# Point mutations in a minibinder against a GerMN domain-containing protein

Target, a GerMN domain-containing protein from unclassified Leptolyngbyaceae: MTETETPSDTSDIDSSITREYEPAVVYIPDPQTQELVPQSVLLGADEPVEGAVAQIMQAYQGQDVGITGYEVNVDQANQEAEINFEVDDPRGEEAFQSLSSANQYSLFEAIRETLLTEPTYNVEEVIFLANGTSFDI

Starting minibinder, 71 residues: NNADLIELFRERFLLRLDFHAKKNPGKKEEIEELKEELEEEIAKFDEDTEVEEMMEGLNKFAAKLRAILKQ

Modelled complex:
Amino acid sequence: MTETETPSDTSDIDSSITREYEPAVVYIPDPQTQELVPQSVLLGADEPVEGAVAQIMQAYQGQDVGITGYEVNVDQANQEAEINFEVDDPRGEEAFQSLSSANQYSLFEAIRETLLTEPTYNVEEVIFLANGTSFDI
Amino acid sequence: NNADLIELFRERFLLRLDFHAKKNPGKKEEIEELKEELEEEIAKFDEDTEVEEMMEGLNKFAAKLRAILKQ
Repeated sequence: MTETETPSDTSDIDSSITREYEPAVVYIPDPQTQELVPQSVLLGADEPVEGAVAQIMQAYQGQDVGITGYEVNVDQANQEAEINFEVDDPRGEEAFQSLSSANQYSLFEAIRETLLTEPTYNVEEVIFLANGTSFDI
Repeated sequence: NNADLIELFRERFLLRLDFHAKKNPGKKEEIEELKEELEEEIAKFDEDTEVEEMMEGLNKFAAKLRAILKQ
């Protein structure tokens, strides 16, 4: 929660554009080639990592990636982003290594490429979990 | 206010280019050339430019930067 000064004293500093939004780049796979394409976006300034992941997950909406939900946790002190996927497959994380691996791999790559290569997010580590259990890609 | 938004886009993209130039000193000259092209494109934005149009214009430079970084 950002404290706001009186409008007359801080209007230039508290411009709704500069405090509300953070221009950023997210990497989205081309649906036909699977190559990551940078997209300029406006994210909520308070939670840009969470916003970026949401943008990427929306691009995969309707694709068979085996994910029914997700949660993002940011540890700013350690520059870590943790993405915990909810998966319905009884194999848990092993489901990510099976038949839809091209879509799953591109999803994980898109998240990593976005968060690790762009200074906006201030992230140096990305941790993936499936139903609370960490896994490596 | 578009003027504030245009300046925010400019400031953030330039910061991004500086970050990558520092991480990739062998590509600094190419990134500096890209900065000049970016400034020319941003100078075309005005109070009538749609936000989506600004972002589409910036996507070309994001793609160019990615190409520089991947070579």

The site centres on target strands carrying Glu22, Pro23, Val25 and Tyr27, and Leu36, Pro38, Ser40, Val41 and Leu42. Beside them lie helical Glu113, Thr117 and Pro119, and the loop residue Glu118. The binder presents its first and third helices to this mixed hydrophobic, polar and acidic surface.

All structures, and all verdicts on whether binding rises, falls or holds, come from computation rather than measurement. Each variant is made from and compared with the best design so far, called the parent.

## 1. Asp4Tyr

Asp4Tyr, near the start of helix 1, is predicted to be tolerated, and the parent is retained. The aspartate only grazes target Ser15, and the tyrosine only grazes target Thr18 and Arg19. Neither engages the surface firmly, which probably explains why exchanging a charge for a ring matters so little.

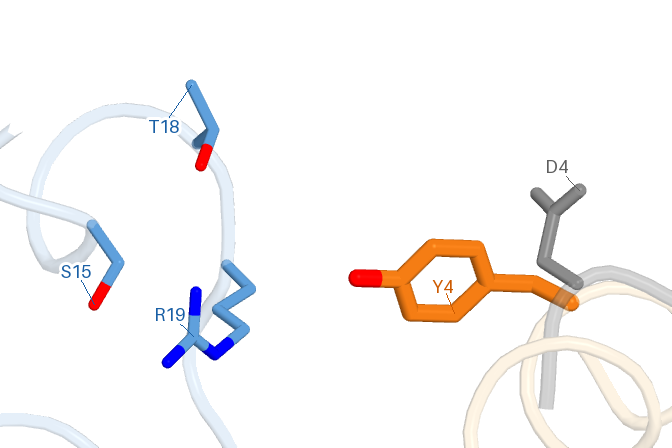
Asp4Tyr near target Ser15, Thr18 and Arg19, with the old side chain gray, the new one orange and target residues blue. Here and below, any dashes link polar atoms that lie close in one sampled model; the discussion ignores those that don't recur across predictions.

## 2. Arg16Phe

With Arg16Phe in helix 1, computed binding goes down sharply. The arginine lies against target Val25, Glu118 and Pro119, hydrogen-bonds to Tyr27 and forms a salt bridge with Glu118. Phenylalanine keeps only the Val25 contact. New packing of binder Phe13 on target Val25, and of binder Arg66 on target Leu36, apparently cannot replace the polar interactions.

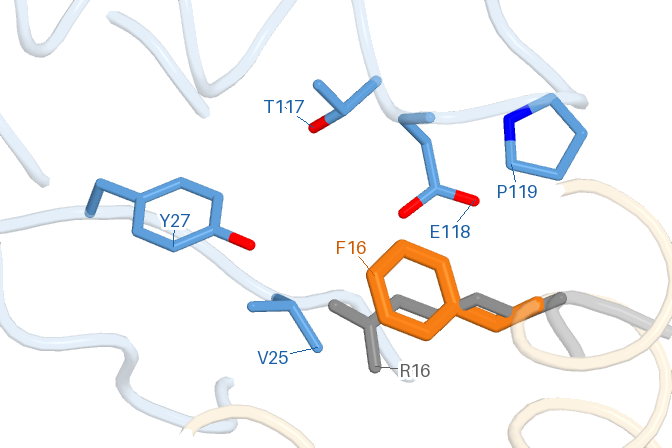
Arg16Phe with target Val25, Tyr27, Glu118 and Pro119.

## 3. Arg12His

Arg12His, a turn earlier in helix 1, underperforms in silico. Arginine rests on target Glu22 and Pro23 and pairs its charge with Glu22, whereas the shorter, mostly neutral histidine touches only Pro23. The lost salt bridge is a likely cause. Binder Arg16 also stops packing against target Glu118 and Pro119, and binder His20 loses its hydrogen bond to the target Thr117 backbone.

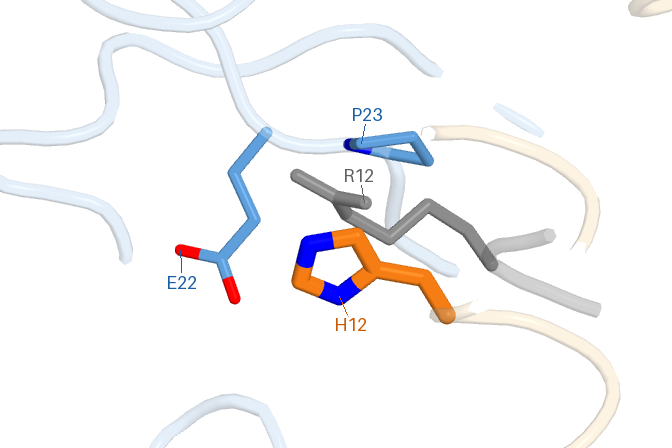
Arg12His with target Glu22 and Pro23.

## 4. Phe13His

Phe13His in helix 1 is predicted to be advantageous, and this variant becomes the parent. Phenylalanine has no stable contact with the target, while histidine hydrogen-bonds to target Ser40. Binder Asn59 gives up its bond to that serine's side chain, and binder Ala62 gains packing against target Val25. A compact polar ring may suit the neighbourhood of the serine hydroxyl better than a nonpolar one.

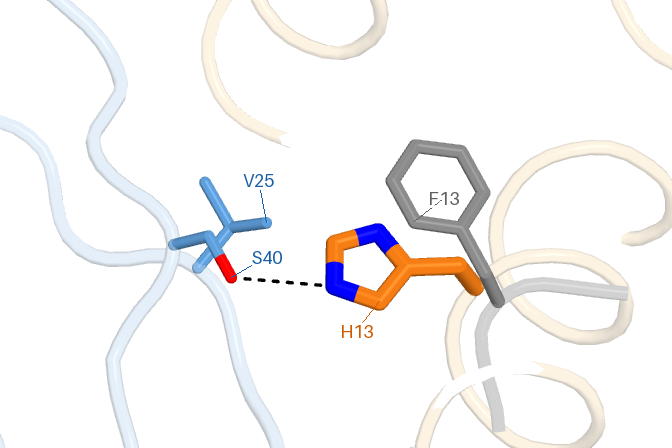
Phe13His with target Val25 and Ser40.

## 5. Arg12Lys

The predicted effect of Arg12Lys is positive, and it is carried forward alongside His13. Like arginine, lysine packs against target Glu22 and Pro23 and forms a salt bridge with Glu22. Elsewhere, packing is lost between binder His20 and target Thr117, and between binder Ala62 and target Val25. Set against histidine, the result suggests that a long cation suits position 12, but the contacts do not explain lysine's advantage over arginine.

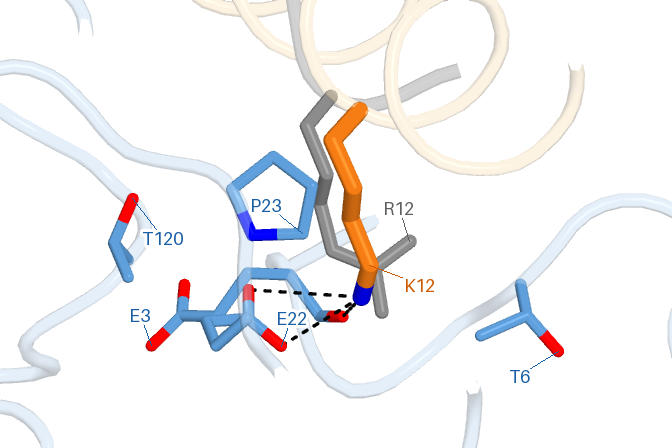
Arg12Lys with target residues including Glu22 and Pro23.

## 6. Asn1Thr

Asn1Thr, in the binder's N-terminal loop, is predicted to be damaging. Asparagine brushes target Ile17, and threonine makes no persistent contact. So marginal a difference offers little explanation for the decline.

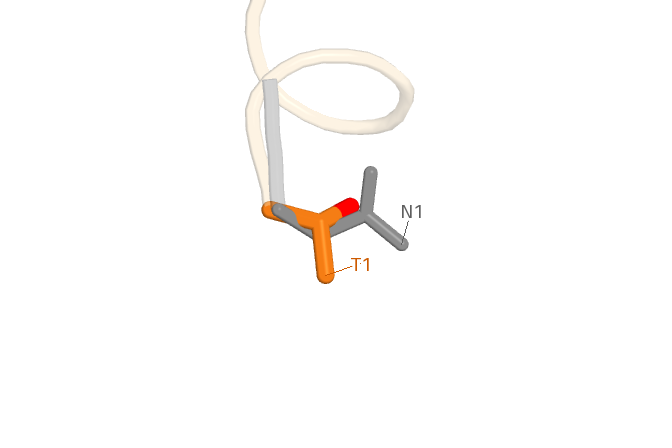
Asn1Thr, with no target residue close enough to be drawn.

## 7. Phe9Leu

Phe9Leu in helix 1 leaves computed binding essentially unchanged and is not adopted. Phenylalanine covers target Pro23 and Leu42, whereas leucine reaches only Pro23. A hydrogen bond to target Ser40 also passes from binder His13 to binder Asn59. A smaller hydrophobic side chain seems sufficient here.

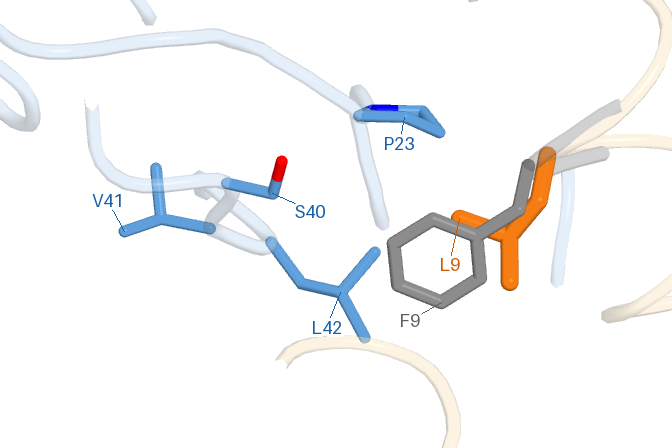
Phe9Leu with target Pro23, Ser40, Val41 and Leu42.

## 8. Arg16Ile

Arg16Ile has a strongly negative predicted effect. The parent's arginine contacts target Val25, Tyr27 and Glu118, but the variant cannot be placed reliably on the target, so no new contacts can be assigned. Isoleucine is short and nonpolar, unable to supply either the hydrogen bond to Tyr27 or the salt bridge to Glu118.

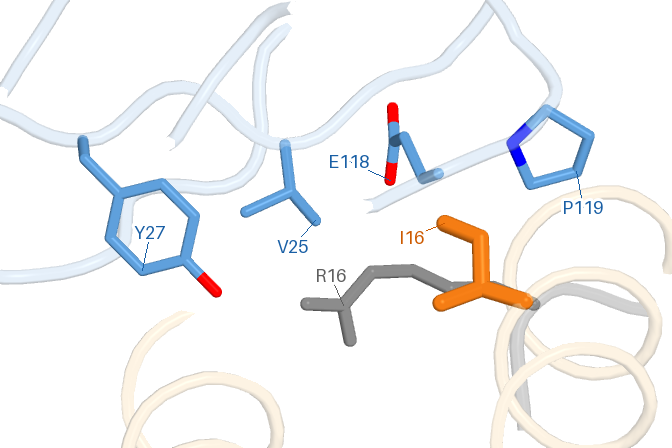
Arg16Ile with target Val25, Tyr27, Glu118 and Pro119.

## 9. Phe19Pro

Phe19Pro in helix 1 is predicted to be severely damaging. Both side chains pack against target Pro119, but proline lacks a backbone amide hydrogen and may distort the helix. Consistent with this, binder Arg16 loses its hydrogen bond to target Tyr27 and its packing on Glu118. Binder Asn59 also replaces His13 in bonding to the target Ser40 side chain, and binder Ala63 meets target Pro38.

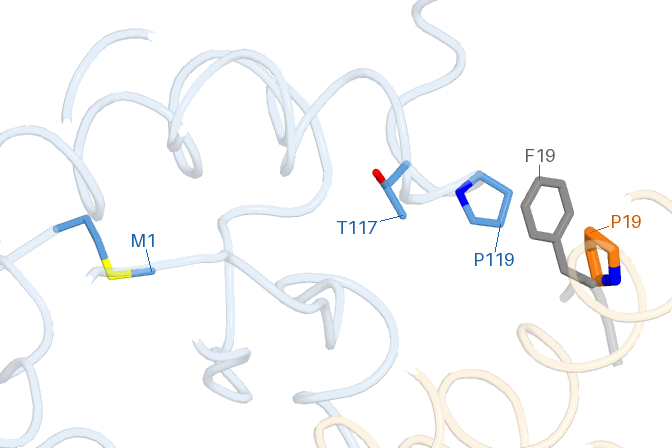
Phe19Pro with target Met1, Thr117 and Pro119.

## 10. His20Gln

Computed binding goes down with His20Gln in helix 1. Histidine only skims target Thr117, Glu118 and Pro119, while glutamine hydrogen-bonds to the Thr117 backbone. Binder Phe19 gains packing on target Thr117 and Glu118, and binder Ala62 on target Val25, although binder Leu5 leaves target Ile17. These mostly added contacts do not account for the outcome.

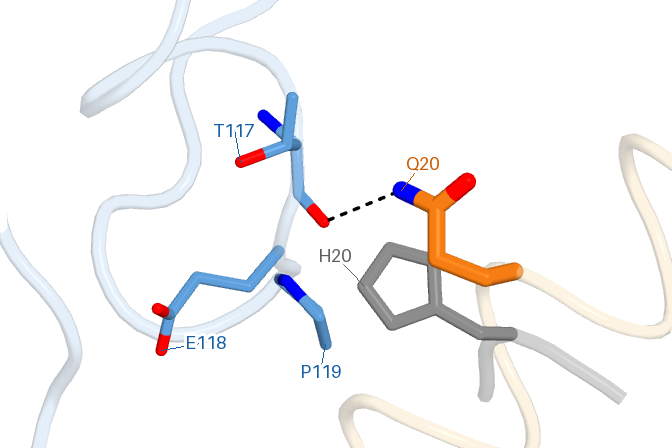
His20Gln with target Thr117, Glu118 and Pro119.

## 11. Arg66Asn

Arg66Asn, in helix 3, underperforms the parent in silico. Arginine lies against target Tyr27 and Pro38, hydrogen-bonds to the Leu36 backbone and forms a salt bridge with Glu113. Asparagine retains only Pro38. It probably lacks both the length and the charge needed to link the target's strands to the acidic residue on its helix.

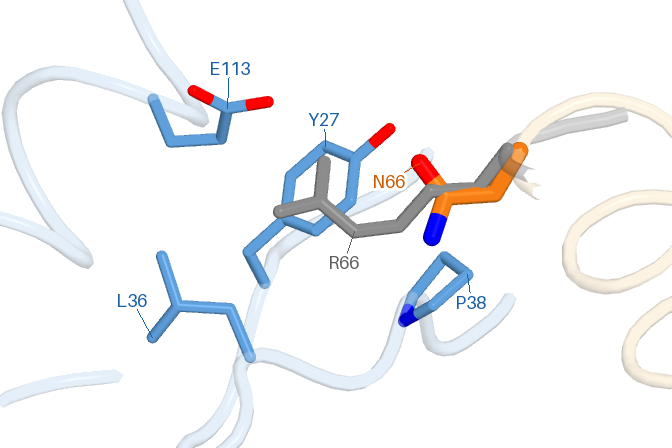
Arg66Asn with target Tyr27, Leu36, Pro38 and Glu113.

## 12. Leu58Tyr

The predicted effect of Leu58Tyr in helix 3 is large and negative. Either residue makes only glancing contact with target Ser40, and binder Leu5 loses its packing on target Ile17. The interface changes little for so large a drop. One possibility is that the bulkier ring disturbs packing between the binder's own helices.

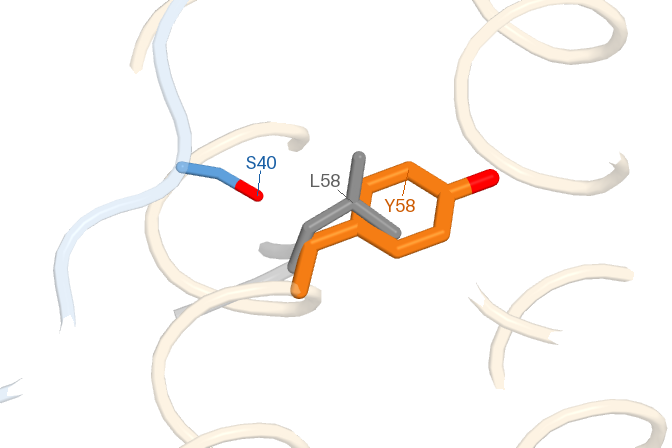
Leu58Tyr with target Ser40.

## 13. Leu8Gln

Leu8Gln in helix 1 is predicted to be damaging. Glutamine still packs against target Pro23, as leucine does, but binder Leu5 no longer rests on target Ile17. A polar amide is probably a poorer partner for the nonpolar proline ring and may loosen this end of the interface.

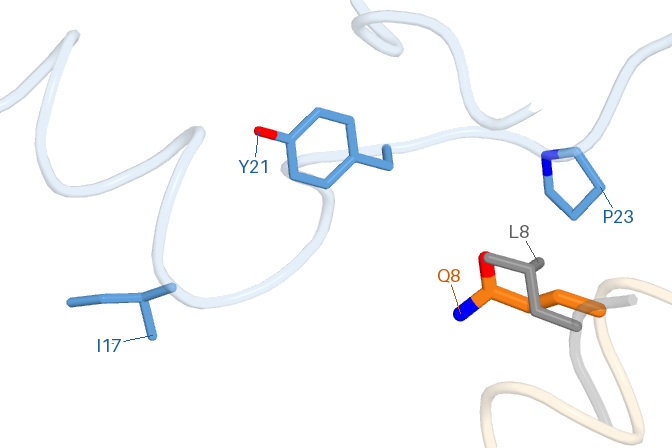
Leu8Gln with target Ile17, Tyr21 and Pro23.

## 14. His13Tyr

With His13Tyr, computed binding goes down. Tyrosine preserves the hydrogen bond to target Ser40 and adds packing on Val25, while binder Asn59 regains its bond to the Ser40 side chain. The contacts therefore do not explain the decline. Since histidine outperforms both phenylalanine and tyrosine, its smaller size may matter, and a bond to Ser40 is not enough by itself.

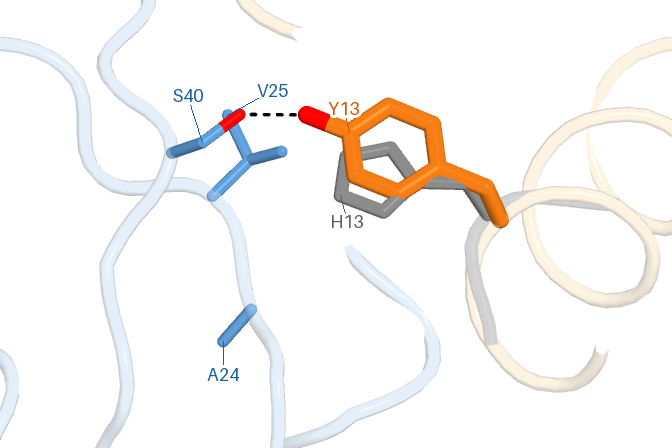
His13Tyr with target Ala24, Val25 and Ser40.

## 15. Met55Gln

Met55Gln in helix 3 is predicted to be tolerated, without displacing the parent. Methionine packs against target Ser40 and Val41, and the similarly sized glutamine against Ser40 alone. The Val41 contact appears to contribute little.

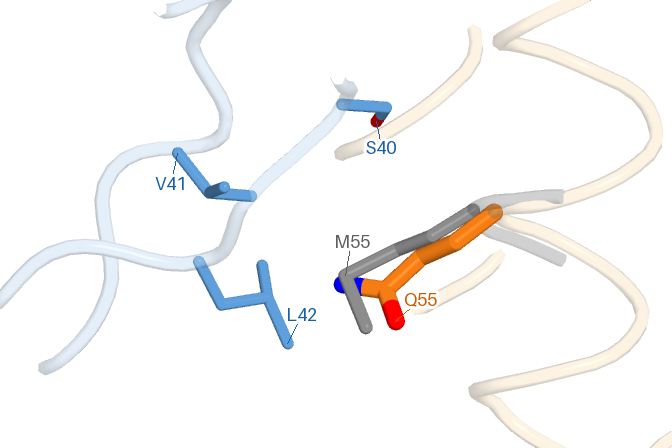
Met55Gln with target Ser40, Val41 and Leu42.

## 16. Glu11Asp

Glu11Asp in helix 1 has a neutral predicted effect, and the parent stands. Neither acid holds a lasting contact with the target, so shortening the side chain while keeping its charge plausibly leaves the interface undisturbed.

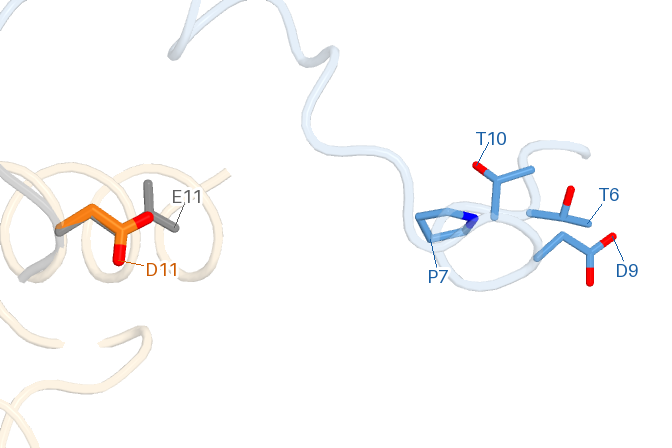
Glu11Asp with target Thr6, Pro7, Asp9 and Thr10.

## 17. Arg16Tyr

Arg16Tyr greatly underperforms in silico. Tyrosine keeps the packing on target Val25 and the hydrogen bond to Tyr27, but loses both the packing and the salt bridge with Glu118. The binder shifts on the target: its Leu5 loses target Ile17, its Lys12 stops packing on target Glu22, and its Arg66 gains packing on target Leu36. Phenylalanine, isoleucine and tyrosine all lack a positive charge, suggesting that pairing with Glu118 is central to the role of Arg16.

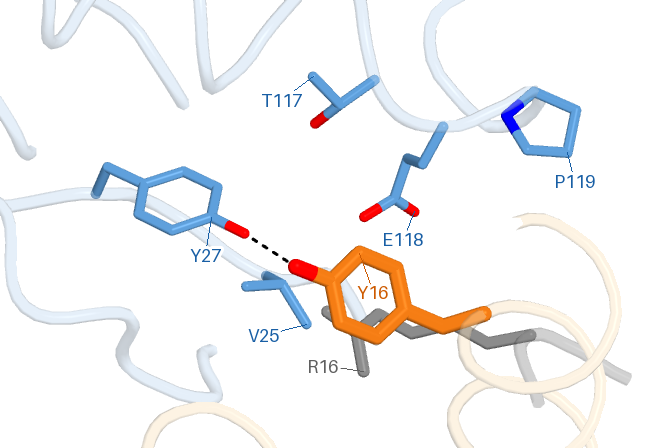
Arg16Tyr with target Val25, Tyr27, Glu118 and Pro119.

## The best design and what the target wants

The best design carries Phe13His and Arg12Lys. It is predicted to bind far better than the starting design, and its interface is modelled with confidence.

Final sequence: NNADLIELFREKHLLRLDFHAKKNPGKKEEIEELKEELEEEIAKFDEDTEVEEMMEGLNKFAAKLRAILKQ

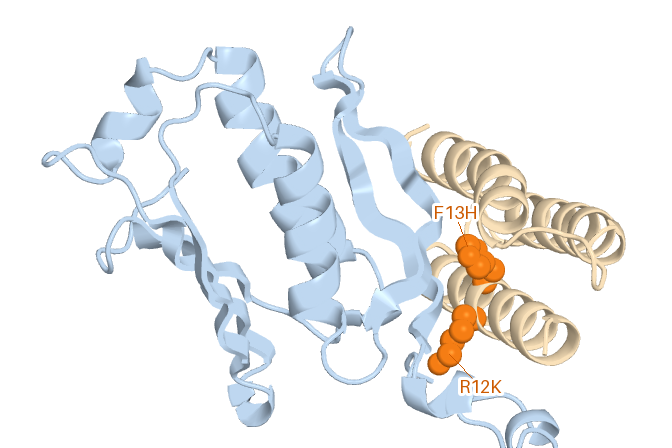
The final complex, with the target pale blue, the binder pale orange and the side chains that differ from the start as orange spheres.

The predictions favor long, positively charged binder side chains facing the target's glutamates: Lys12 at Glu22, Arg16 at Glu118 and Arg66 at Glu113. Both arginines also engage target Tyr27, and Arg16 suffers heavily from every replacement tried. Near target Ser40, the predictions favor a compact polar histidine at binder position 13, with binder Asn59 hydrogen-bonding to target Gln39 and the Ser40 backbone.

Nonpolar packing completes the modelled interface. Binder Leu5, Leu8 and Phe9 together cover target Ile17, Pro23 and Leu42, while binder Phe19 meets target Pro119 and binder Ala62 meets target Pro38. Binder positions 4, 9, 11 and 55 accept the substitutions tried.

The predictions argue against removing any of these positive charges, and against proline at binder position 19, tyrosine at 13 or 58, glutamine at 8 or 20, and threonine at 1. Extra contacts alone are a poor guide, since several variants gain them while computed binding goes down.